# Notebook: a helical minibinder against a DUF6302 family protein

The surface to be covered belongs to a DUF6302 family protein from Streptomycetaceae. It combines an exposed loop, a helix face and neighbouring strands. The binder is a 67-residue helical minibinder. Every structure and every binding outcome below was computed, not measured in a laboratory.

Target sequence: MNLRAHSSDQNTRTPGPLTVEILPAHEAYDYEFAAARLHDRALLADSVAVRIFRAPLLAIPVGACRRGGRIDVGPVTVALAVRSALLGRPGFPLLRVSLSRDAHGESWLVEWGERAPDRSSSDSERRRFFGYPAPSDAADCPQPPPVYHASTGGCGPPAHQRVPDVRDEPVRRAPDEERHVPA

Starting binder sequence: MSVEEALEYFREDHPQLYRELERGFKEAKNEFELDKFIKKLLKSLSDEDREVLVDIADVLLEARYAQ

The predicted pose of the binder on its target:
């Protein structure tokens, strides 16, 4: 404990612990996007919204065909705080923090579950991994038959046709990346 | 493993990396300065040491908040 005792300057210079709040899942700004597209919507009952600053982000547990998840944040201290807030919750195994190597180059990922496919993987593989399989792939999931596949002969996939358009969905008027599927 | 046990483990197993990171935690004025320091340090490390760096940072942050 001596390190904490002699580091009182860090507490004075550093604001108090980062406030990461766990909120009901429906408060996440991306909740409706996930609710419309997630193959196993029952996972939303065990999901939470993680508020770091203003926009709560949806954290969805692993289960069924969803093998992993992730949240992308800016500073490492935020990433570590998010990991700490999710630690011990059912459905968030193997929580880890790593530096993102994508086009943005300098964000931190909080990941859980199995290791996600890298950027060279097809969109189809990534969607399956995160629990958003295309209709043709959803037949292999251990969950109820996909509405998309079952609707081929009947009602069609109104959910696909009703995917919120940016022009028709005002709730997602935030920054340029609002079409991001919560991973 | 307790925070203290984890710190002692890293101090013994990765003393150079531990000391560098502890110094960064002590000297950084805010979260952005700490993030900048960690990213700079991380770029000079092997993939294996990068994972260790993140683990040490996690324990140091936990120790800070345990007060």
């Amino acid at each position: 404990m001596n390190l904490r005792a002699h580091s009182s300057d860090q507490n004075t210079r550093t604001p108090g612990p980062l406030t990461v709040e766990i909120l009901p899942a429906h408060e996440a700004y991306d909740y409706e996007f996930a609710a419309a597209r997630l193959h196993d919507r029952a996972l939303l009952a065990d999901s939470v919204a993680v508020r770091i600053f203003r926009a709560p982000l949806l954290a969805i547990p692993v289960g069924a065909c969803r093998r992993g998840g992730r949240i992308d944040v800016g500073p490492v201290t935020v990433a570590l705080a998010v990991r700490s807030a999710l630690l011990g919750r059912p459905g968030f195994p193997l929580l880890r923090v790593s530096l993102s190597r994508d086009a943005h180059g300098e964000s931190w990922l909080v990941e859980w579950g199995e290791r996600a496919p890298d950027r060279s993987s097809s969109d189809s593989e990534r969607r399956r991994f995160f629990g958003y399989p295309a209709p043709s792939d959803a037949a292999d999931c251990p969950q109820p038959p996909p509405v998309y596949h079952a609707s081929t002969g009947g009602c069609g996939p109104p959910a696909h046709q009703r995917v919120p358009d940016v022009r028709d969905e005002p709730v997602r008027r935030a920054p340029d990346e609002e079409r991001h599927v919560p991973a | 493993m307790s925070v203290e046990e984890a710190l002692e483990y890293f101090r013994e197993d990765h003393p150079q990396l531990y000391r560098e990171l502890e110094r960064g935690f002590k000297e950084a004025k805010n979260e952005f300065e700490l993030d900048k320091f960690i990213k700079k340090l991380l770029k000079s490390l092997s993939d294996e040491d990068r994972e260790v760096l993140v683990d040490i940072a996690d324990v140091l942050l936990e120790a800070r908040y345990a007060q």

On the target, the site comprised loop residues T14 to L18, G74 and P75, helix residues V76, T77, L80 and R83, and strand residues V97 to L99, E106 and W108. The binder met it with helices 3 and 4. In helix 3, E31 hydrogen-bonded to T77, D35 to W108 and the backbone of V76, and K43 formed a salt bridge with E106; I38, K39 and L42 lay against W108. In helix 4, V54 touched V97, D58 paired with R83, L61 sat on T77 and L80, and Y65 reached P17 and L18.

## Trial 1: L34M + K43E

Both replacements were in binder helix 3, and together they brought a large predicted loss. The baseline stayed. L34 had only grazed the target's T77, whereas K43 had formed a salt bridge with E106. K43E put a negative charge where that positive one had been, so repulsion from E106 probably contributed. The variant's own pose was too uncertain to read.

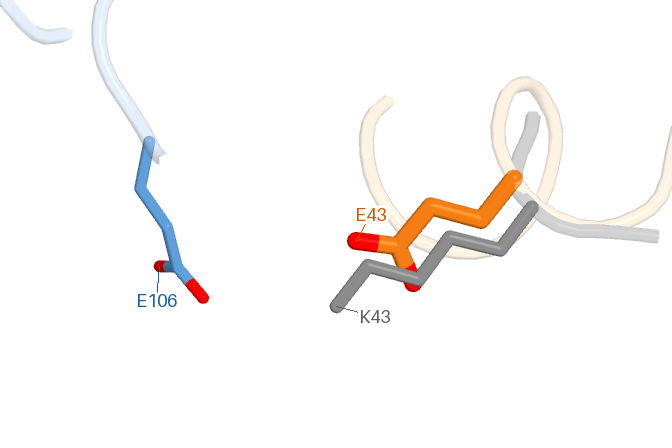
Close-up of K43E near the target's E106, with the old side chain in gray, the new one in orange and the target in blue. In every panel, a dashed line is a polar contact in that particular model; the discussion ignores those that don't recur across predictions.

## Trial 2: E27K + D35N

Predicted binding was far weaker with this pair, so the baseline was kept. E27, in binder helix 2, had no steady target contact. D35, in helix 3, touched P75 and hydrogen-bonded to W108 and the backbone of V76. Asparagine is still polar but carries no charge, and E27K reversed a charge away from the interface. With no reliable pose, the loss could not be assigned to either replacement.

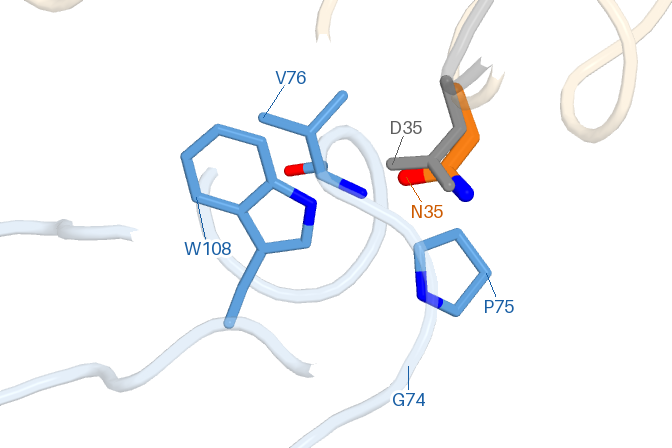
Close-up of D35N, with the target's G74, P75, V76 and W108.

## Trial 3: E31P + Q67W

The predicted effect was negative, and the baseline did not change. In binder helix 3, E31 had rested on the target's L18 and T77 and hydrogen-bonded to T77. Q67, in the end loop, had touched R4. Proline fits poorly inside a helix, so E31P may have disturbed the binder's own fold. Q67W's share stayed unknown, as the modelled complex was not dependable.

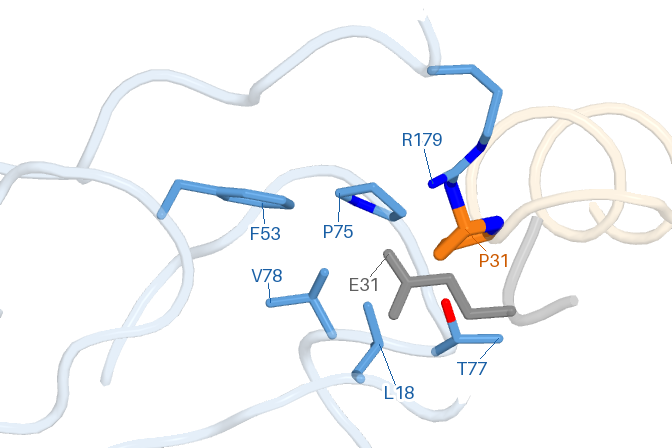
Close-up of E31P, with target residues including L18, P75 and T77.

## Trial 4: A66I + Q67Y

This pair was predicted to be deleterious, and the baseline stood. The replacements were neighbours at the binder's far end: A66 closed helix 4 and had only brushed the target's R4, while Q67 had rested against the same residue. Both new side chains were bulkier and less polar. Earlier contacts there were few, and they do not explain the loss.

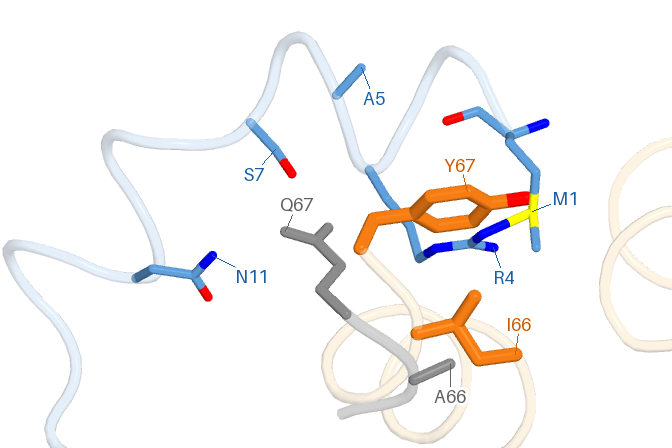
Close-up of A66I and Q67Y, with target residues including M1, R4 and N11.

## Trial 5: E22N + E31I

Predicted binding was about the same, and the baseline was retained. E22, in binder helix 2, had no steady target contact before or after. I31 gave up the hydrogen bond to the target's T77, kept L18 and gained F53. The pose shifted, and I38 and K39 lost W108 while L42 lost L99. The new greasy contact with F53 may have offset some of this, but the contacts alone do not show why the result was level.

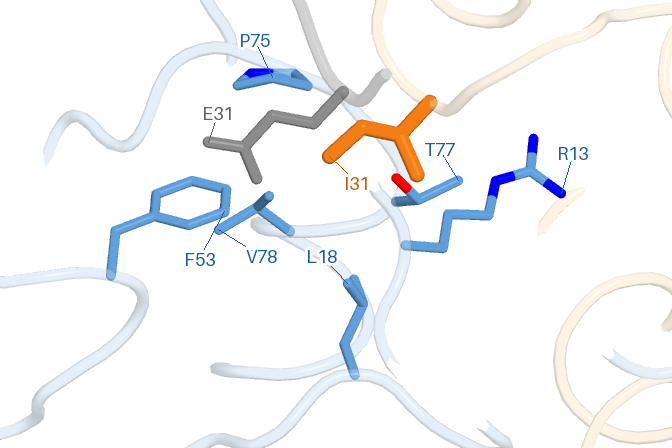
Close-up of E31I, with target residues including L18, F53 and T77.

## Trial 6: E4D + I38F

A predicted loss followed, leaving the baseline in place. E4, in binder helix 1, had no steady target contact, and E4D kept its negative charge. I38, in helix 3, had sat against the target's W108. Phenylalanine is larger than isoleucine and may have been too bulky there, though the pose was too unsure to confirm it and E4D was not tested apart.

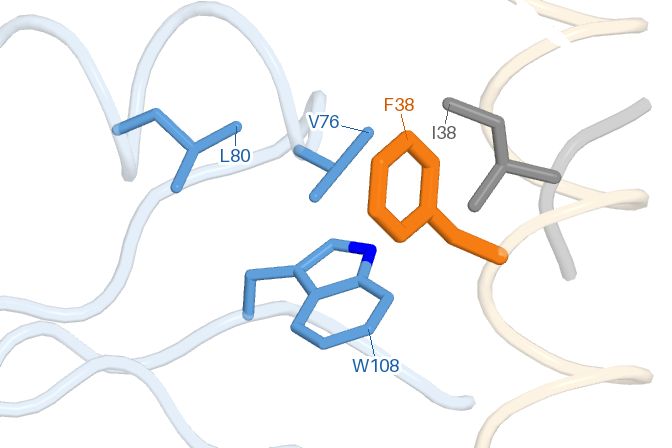
Close-up of I38F, with the target's V76, L80 and W108.

## Trial 7: E22D + L61M

Predicted binding was weaker, so neither replacement was carried forward. E22D kept the charge at a helix 2 position without steady target contact. L61, in binder helix 4, had filled the space beside the target's T77 and L80. Methionine is also nonpolar, but longer and more flexible, and may have packed less well. No trustworthy pose was available to test that.

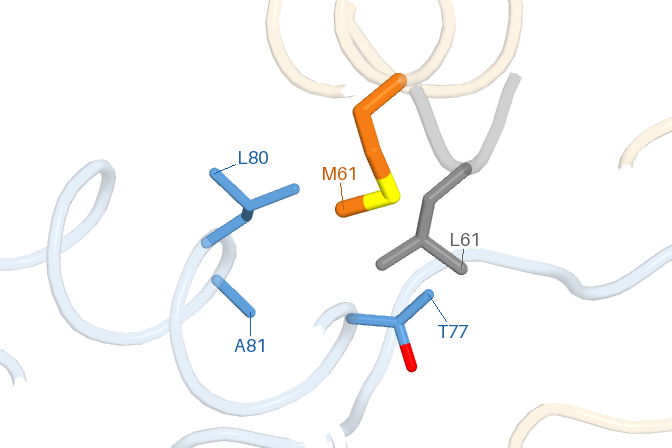
Close-up of L61M, with the target's T77, L80 and A81.

## Trial 8: E4S + A63V

The pair was predicted to be deleterious, and the baseline remained. E4, in binder helix 1, had touched nothing steadily on the target; serine removed its charge. A63, in helix 4, had used its backbone to hydrogen-bond to the target's R4. Valine changes the side chain, not that backbone group, so the earlier contacts give no clear reason for the loss.

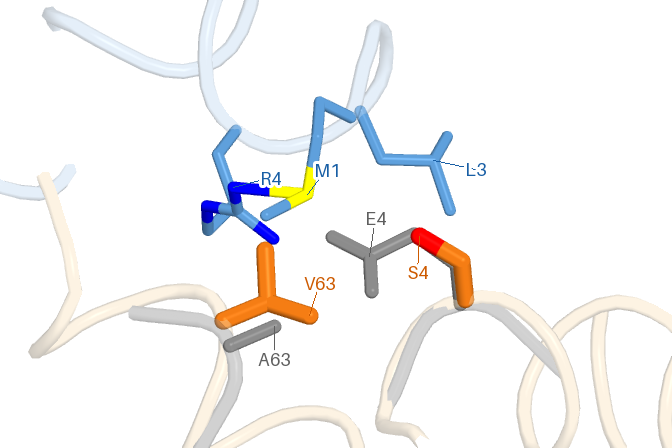
Close-up of E4S and A63V, with the target's M1, L3 and R4.

## Trial 9: K29G + V54I

This trial gave a predicted gain, and both replacements entered the new baseline. K29, in a binder loop, had only skimmed the target's R13 and T14, and G29 made no steady contact. V54, in helix 4, had touched V97; I54 touched both V97 and W108. Isoleucine's slightly larger nonpolar side chain plausibly helped, although the pose also shifted and the two replacements were not separated.

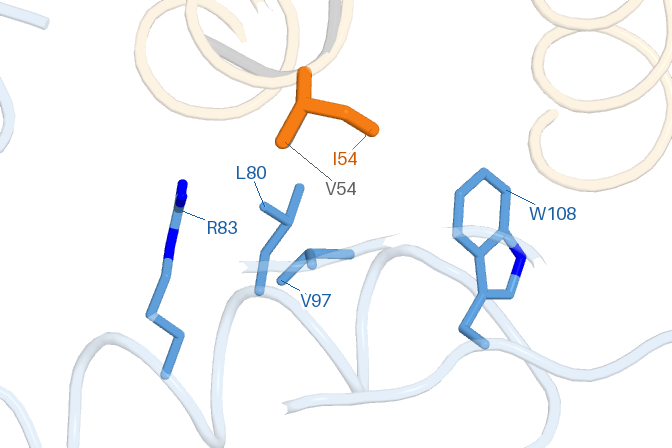
Close-up of V54I, with the target's L80, R83, V97 and W108.

## Trial 10: L61I + Y65M

A large predicted loss resulted, and the trial 9 design stayed the baseline. Both positions were in binder helix 4: L61 against the target's T77 and L80, Y65 against P17. Isoleucine is as greasy as leucine but branches differently, so it may have filled the T77 and L80 space less well. The variant's placement was uncertain, and Y65M could also have contributed.

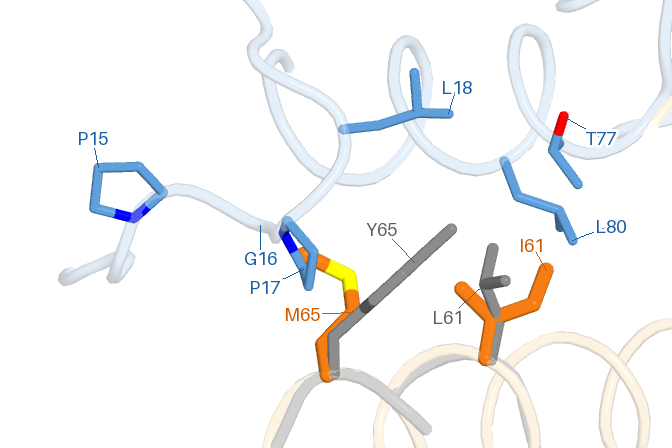
Close-up of L61I and Y65M, with target residues including P17, T77 and L80.

## Trial 11: D35N + L42Y

Predicted binding was far stronger, and both replacements joined the baseline. In binder helix 3, N35 kept every listed contact of D35: P75, the backbone of V76, and W108. L42 had packed against the target's L99 and W108; Y42 held both, added S98, and hydrogen-bonded to the backbone of L99. K43 also gained contact with L99. Tyrosine's aromatic, partly polar side chain probably suited this mixed surface, but no trial tested L42Y alone.

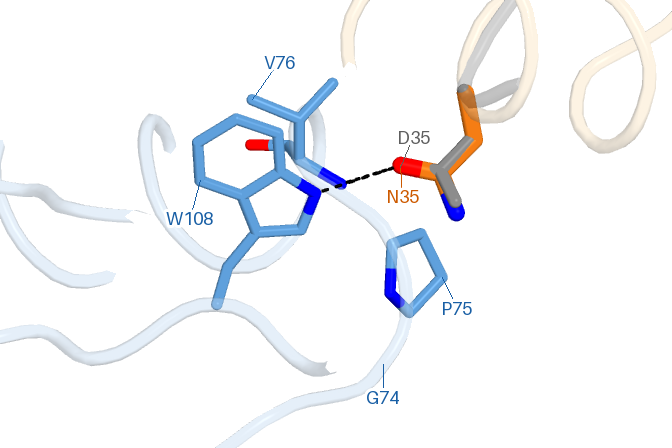
Close-up of D35N, with the target's G74, P75, V76 and W108.

## Trial 12: E51A + A63W

The pair was predicted to be neutral, and the trial 11 design remained the baseline. Both positions were in binder helix 4, and neither had a steady target contact before or after. Even the large tryptophan at 63 found no partner on the target, which fits the unchanged prediction.

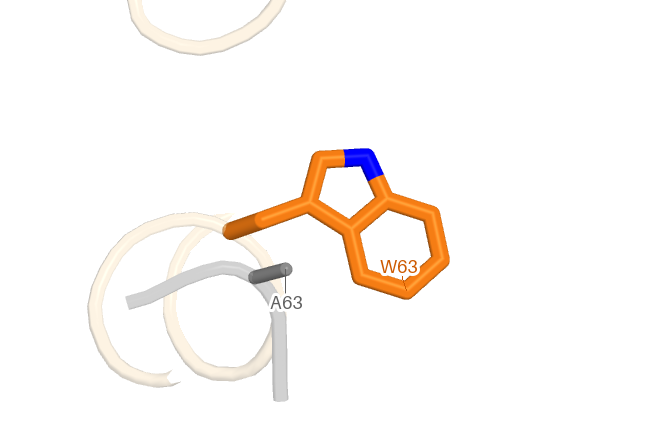
Close-up of A63W, where no target residue is close enough to be drawn.

## Trial 13: I38V + R64Q

Predicted binding barely moved, and the baseline was kept. V38, in binder helix 3, still touched the target's V76 and W108, as I38 had. In helix 4, R64 had only grazed T14, and Q64 lost even that. Valine is smaller but equally nonpolar, which probably preserved the helix 3 contact.

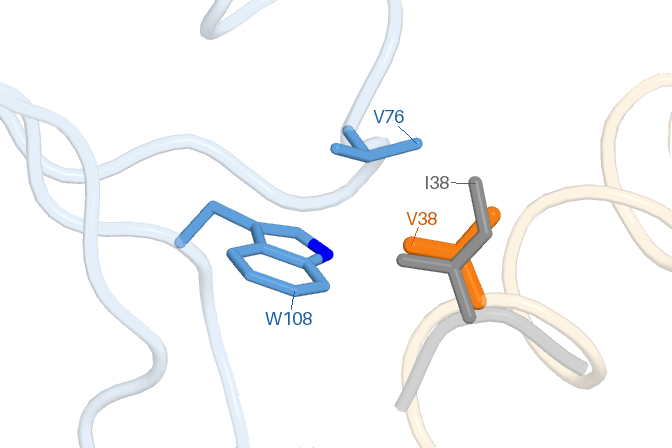
Close-up of I38V, with the target's V76 and W108.

## Trial 14: S2T + E62K

No real change was predicted, so the baseline stood. S2, in the binder's opening loop, touched no target residue steadily, and neither did T2. In helix 4, E62 had no steady contact, while K62 just reached the target's S84. So slight a contact would be expected to add little, even with the charge reversed.

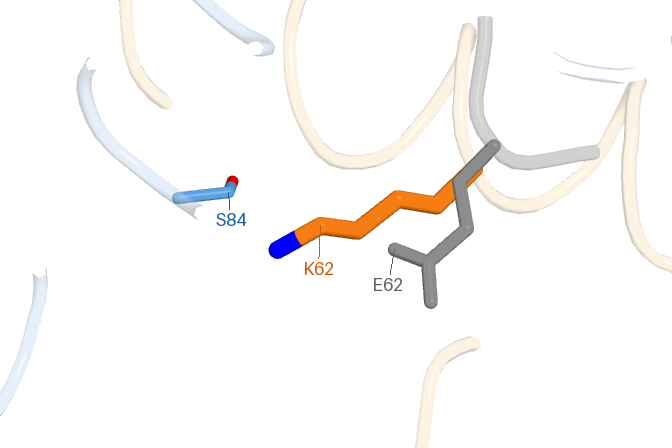
Close-up of E62K, with the target's S84.

## Trial 15: K39A + Y42R

The predicted loss was large, and the baseline was unchanged. Both replacements were in binder helix 3. K39 had lain along the target's L99 and W108; Y42 had covered S98, L99 and W108 and hydrogen-bonded to the backbone of L99. Alanine offers much less surface, and arginine puts a charge where an aromatic ring had been. Either could have hurt, and the unreliable pose did not separate them.

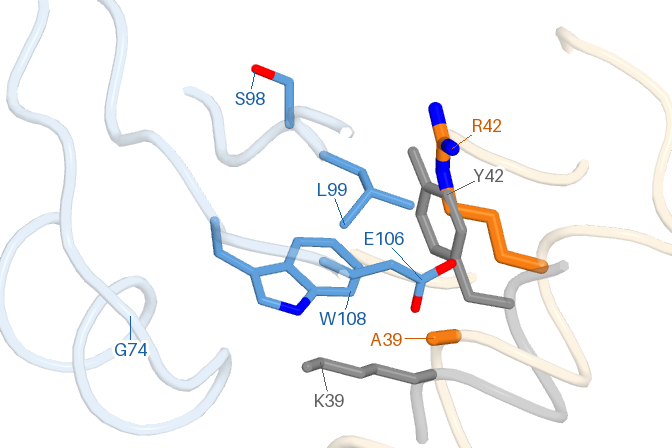
Close-up of K39A and Y42R, with target residues including S98, L99 and W108.

## Trial 16: K43R + Y65R

Together these were predicted to be neutral, and the baseline held. In binder helix 3, R43 kept the salt bridge with the target's E106 but lost contact with L99. In helix 4, Y65 had rested on G16 and P17, whereas R65 only skimmed H6. Keeping the positive charge at 43 probably helped hold the prediction level.

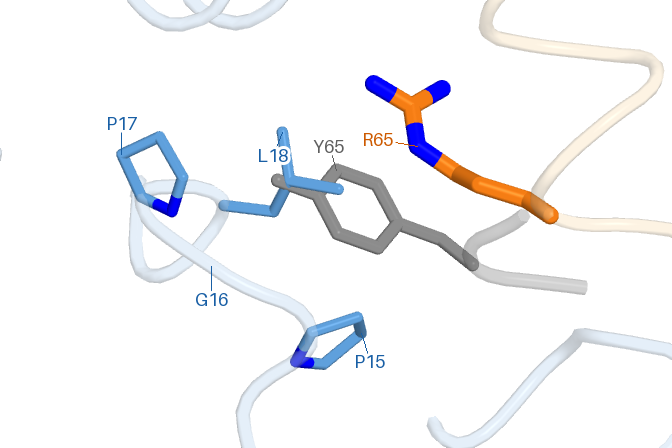
Close-up of Y65R, with the target's P15, G16, P17 and L18.

## Trial 17: R64L + Y65A

The predicted effect was again close to nil, and the baseline stayed. Both sites were in binder helix 4. L64 gained contact with the target's L3, where R64 had only grazed T14. A65 kept P17 but lost G16. The pose shifted, and the new nonpolar contact at 64 may have balanced the smaller side chain at 65.

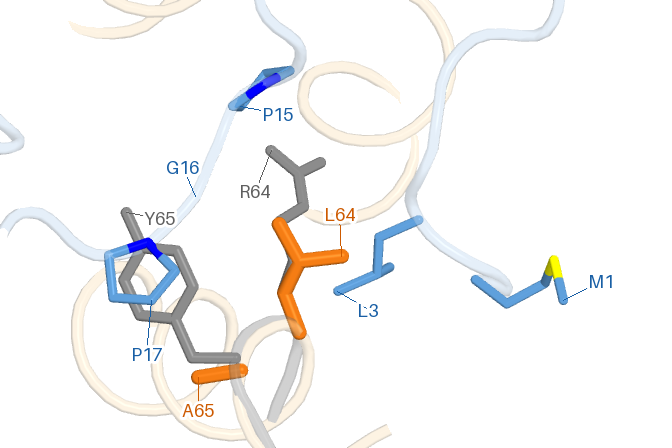
Close-up of R64L and Y65A, with target residues including L3, G16 and P17.

## Trial 18: D49E + Y65R

This pair was also predicted to be neutral, leaving the baseline as it was. D49E kept its charge in binder helix 4, with no steady target contact before or after. Y65R gave up G16 and P17 for a faint touch on the target's A81. The contact lost at 65 apparently carried little predicted weight.

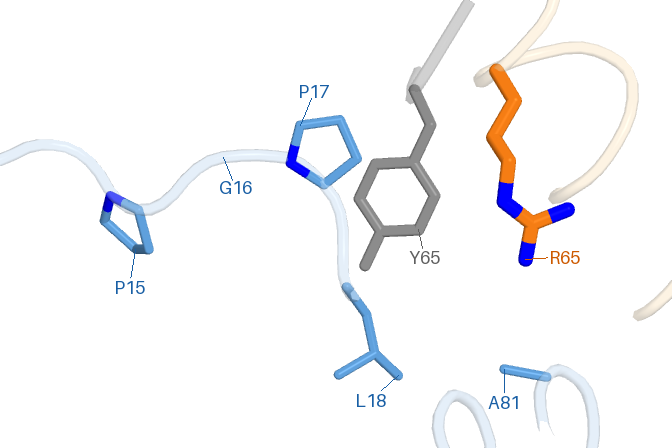
Close-up of Y65R, with target residues including P17, L18 and A81.

## The best design

The best design was the one adopted in trial 11. It differs from the start by K29G, D35N, L42Y and V54I, and its predicted binding is far stronger.

Final binder sequence: MSVEEALEYFREDHPQLYRELERGFKEAGNEFELNKFIKKLYKSLSDEDREVLIDIADVLLEARYAQ

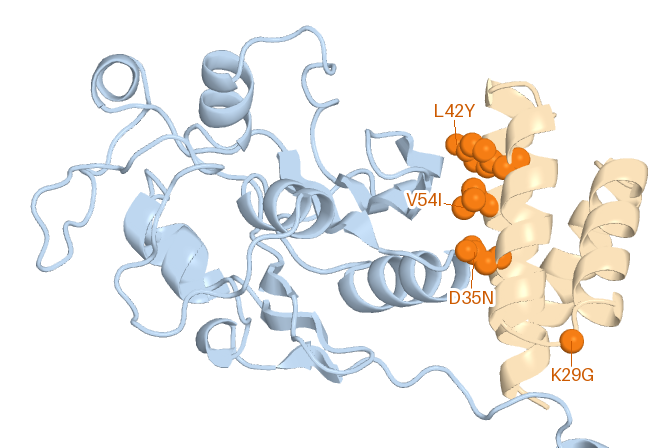
The whole final complex, with the target in pale blue, the binder in pale orange and the changed side chains as orange spheres.

## What this target wants from a binder

The predictions favor a helix 3 that pairs nonpolar packing with polar contacts. Position 42 sits over S98, L99 and W108, where tyrosine came with the largest gain and arginine, tested alongside K39A, with a large loss. Position 38 suits a modest nonpolar side chain: valine held level, while phenylalanine came with a loss shared with E4D. Position 43 favors a positive charge facing E106; arginine was tolerated, and glutamate is best avoided. Asparagine at 35 kept its contacts with P75, V76 and W108 in the best design, though D35N also appeared in a losing pair. At 31, isoleucine was tolerated, but proline is a risk within the helix.

In helix 4, isoleucine at 54 reaches V97 and W108. Leucine at 61 looks worth keeping beside T77 and L80, since both pairs that replaced it lost. D55 and D58 form salt bridges with R83 in the final model, but neither was varied. Position 65 is more forgiving, with arginine and alanine both appearing in neutral pairs. Because replacements came in pairs, these preferences are best treated as leads to test one at a time.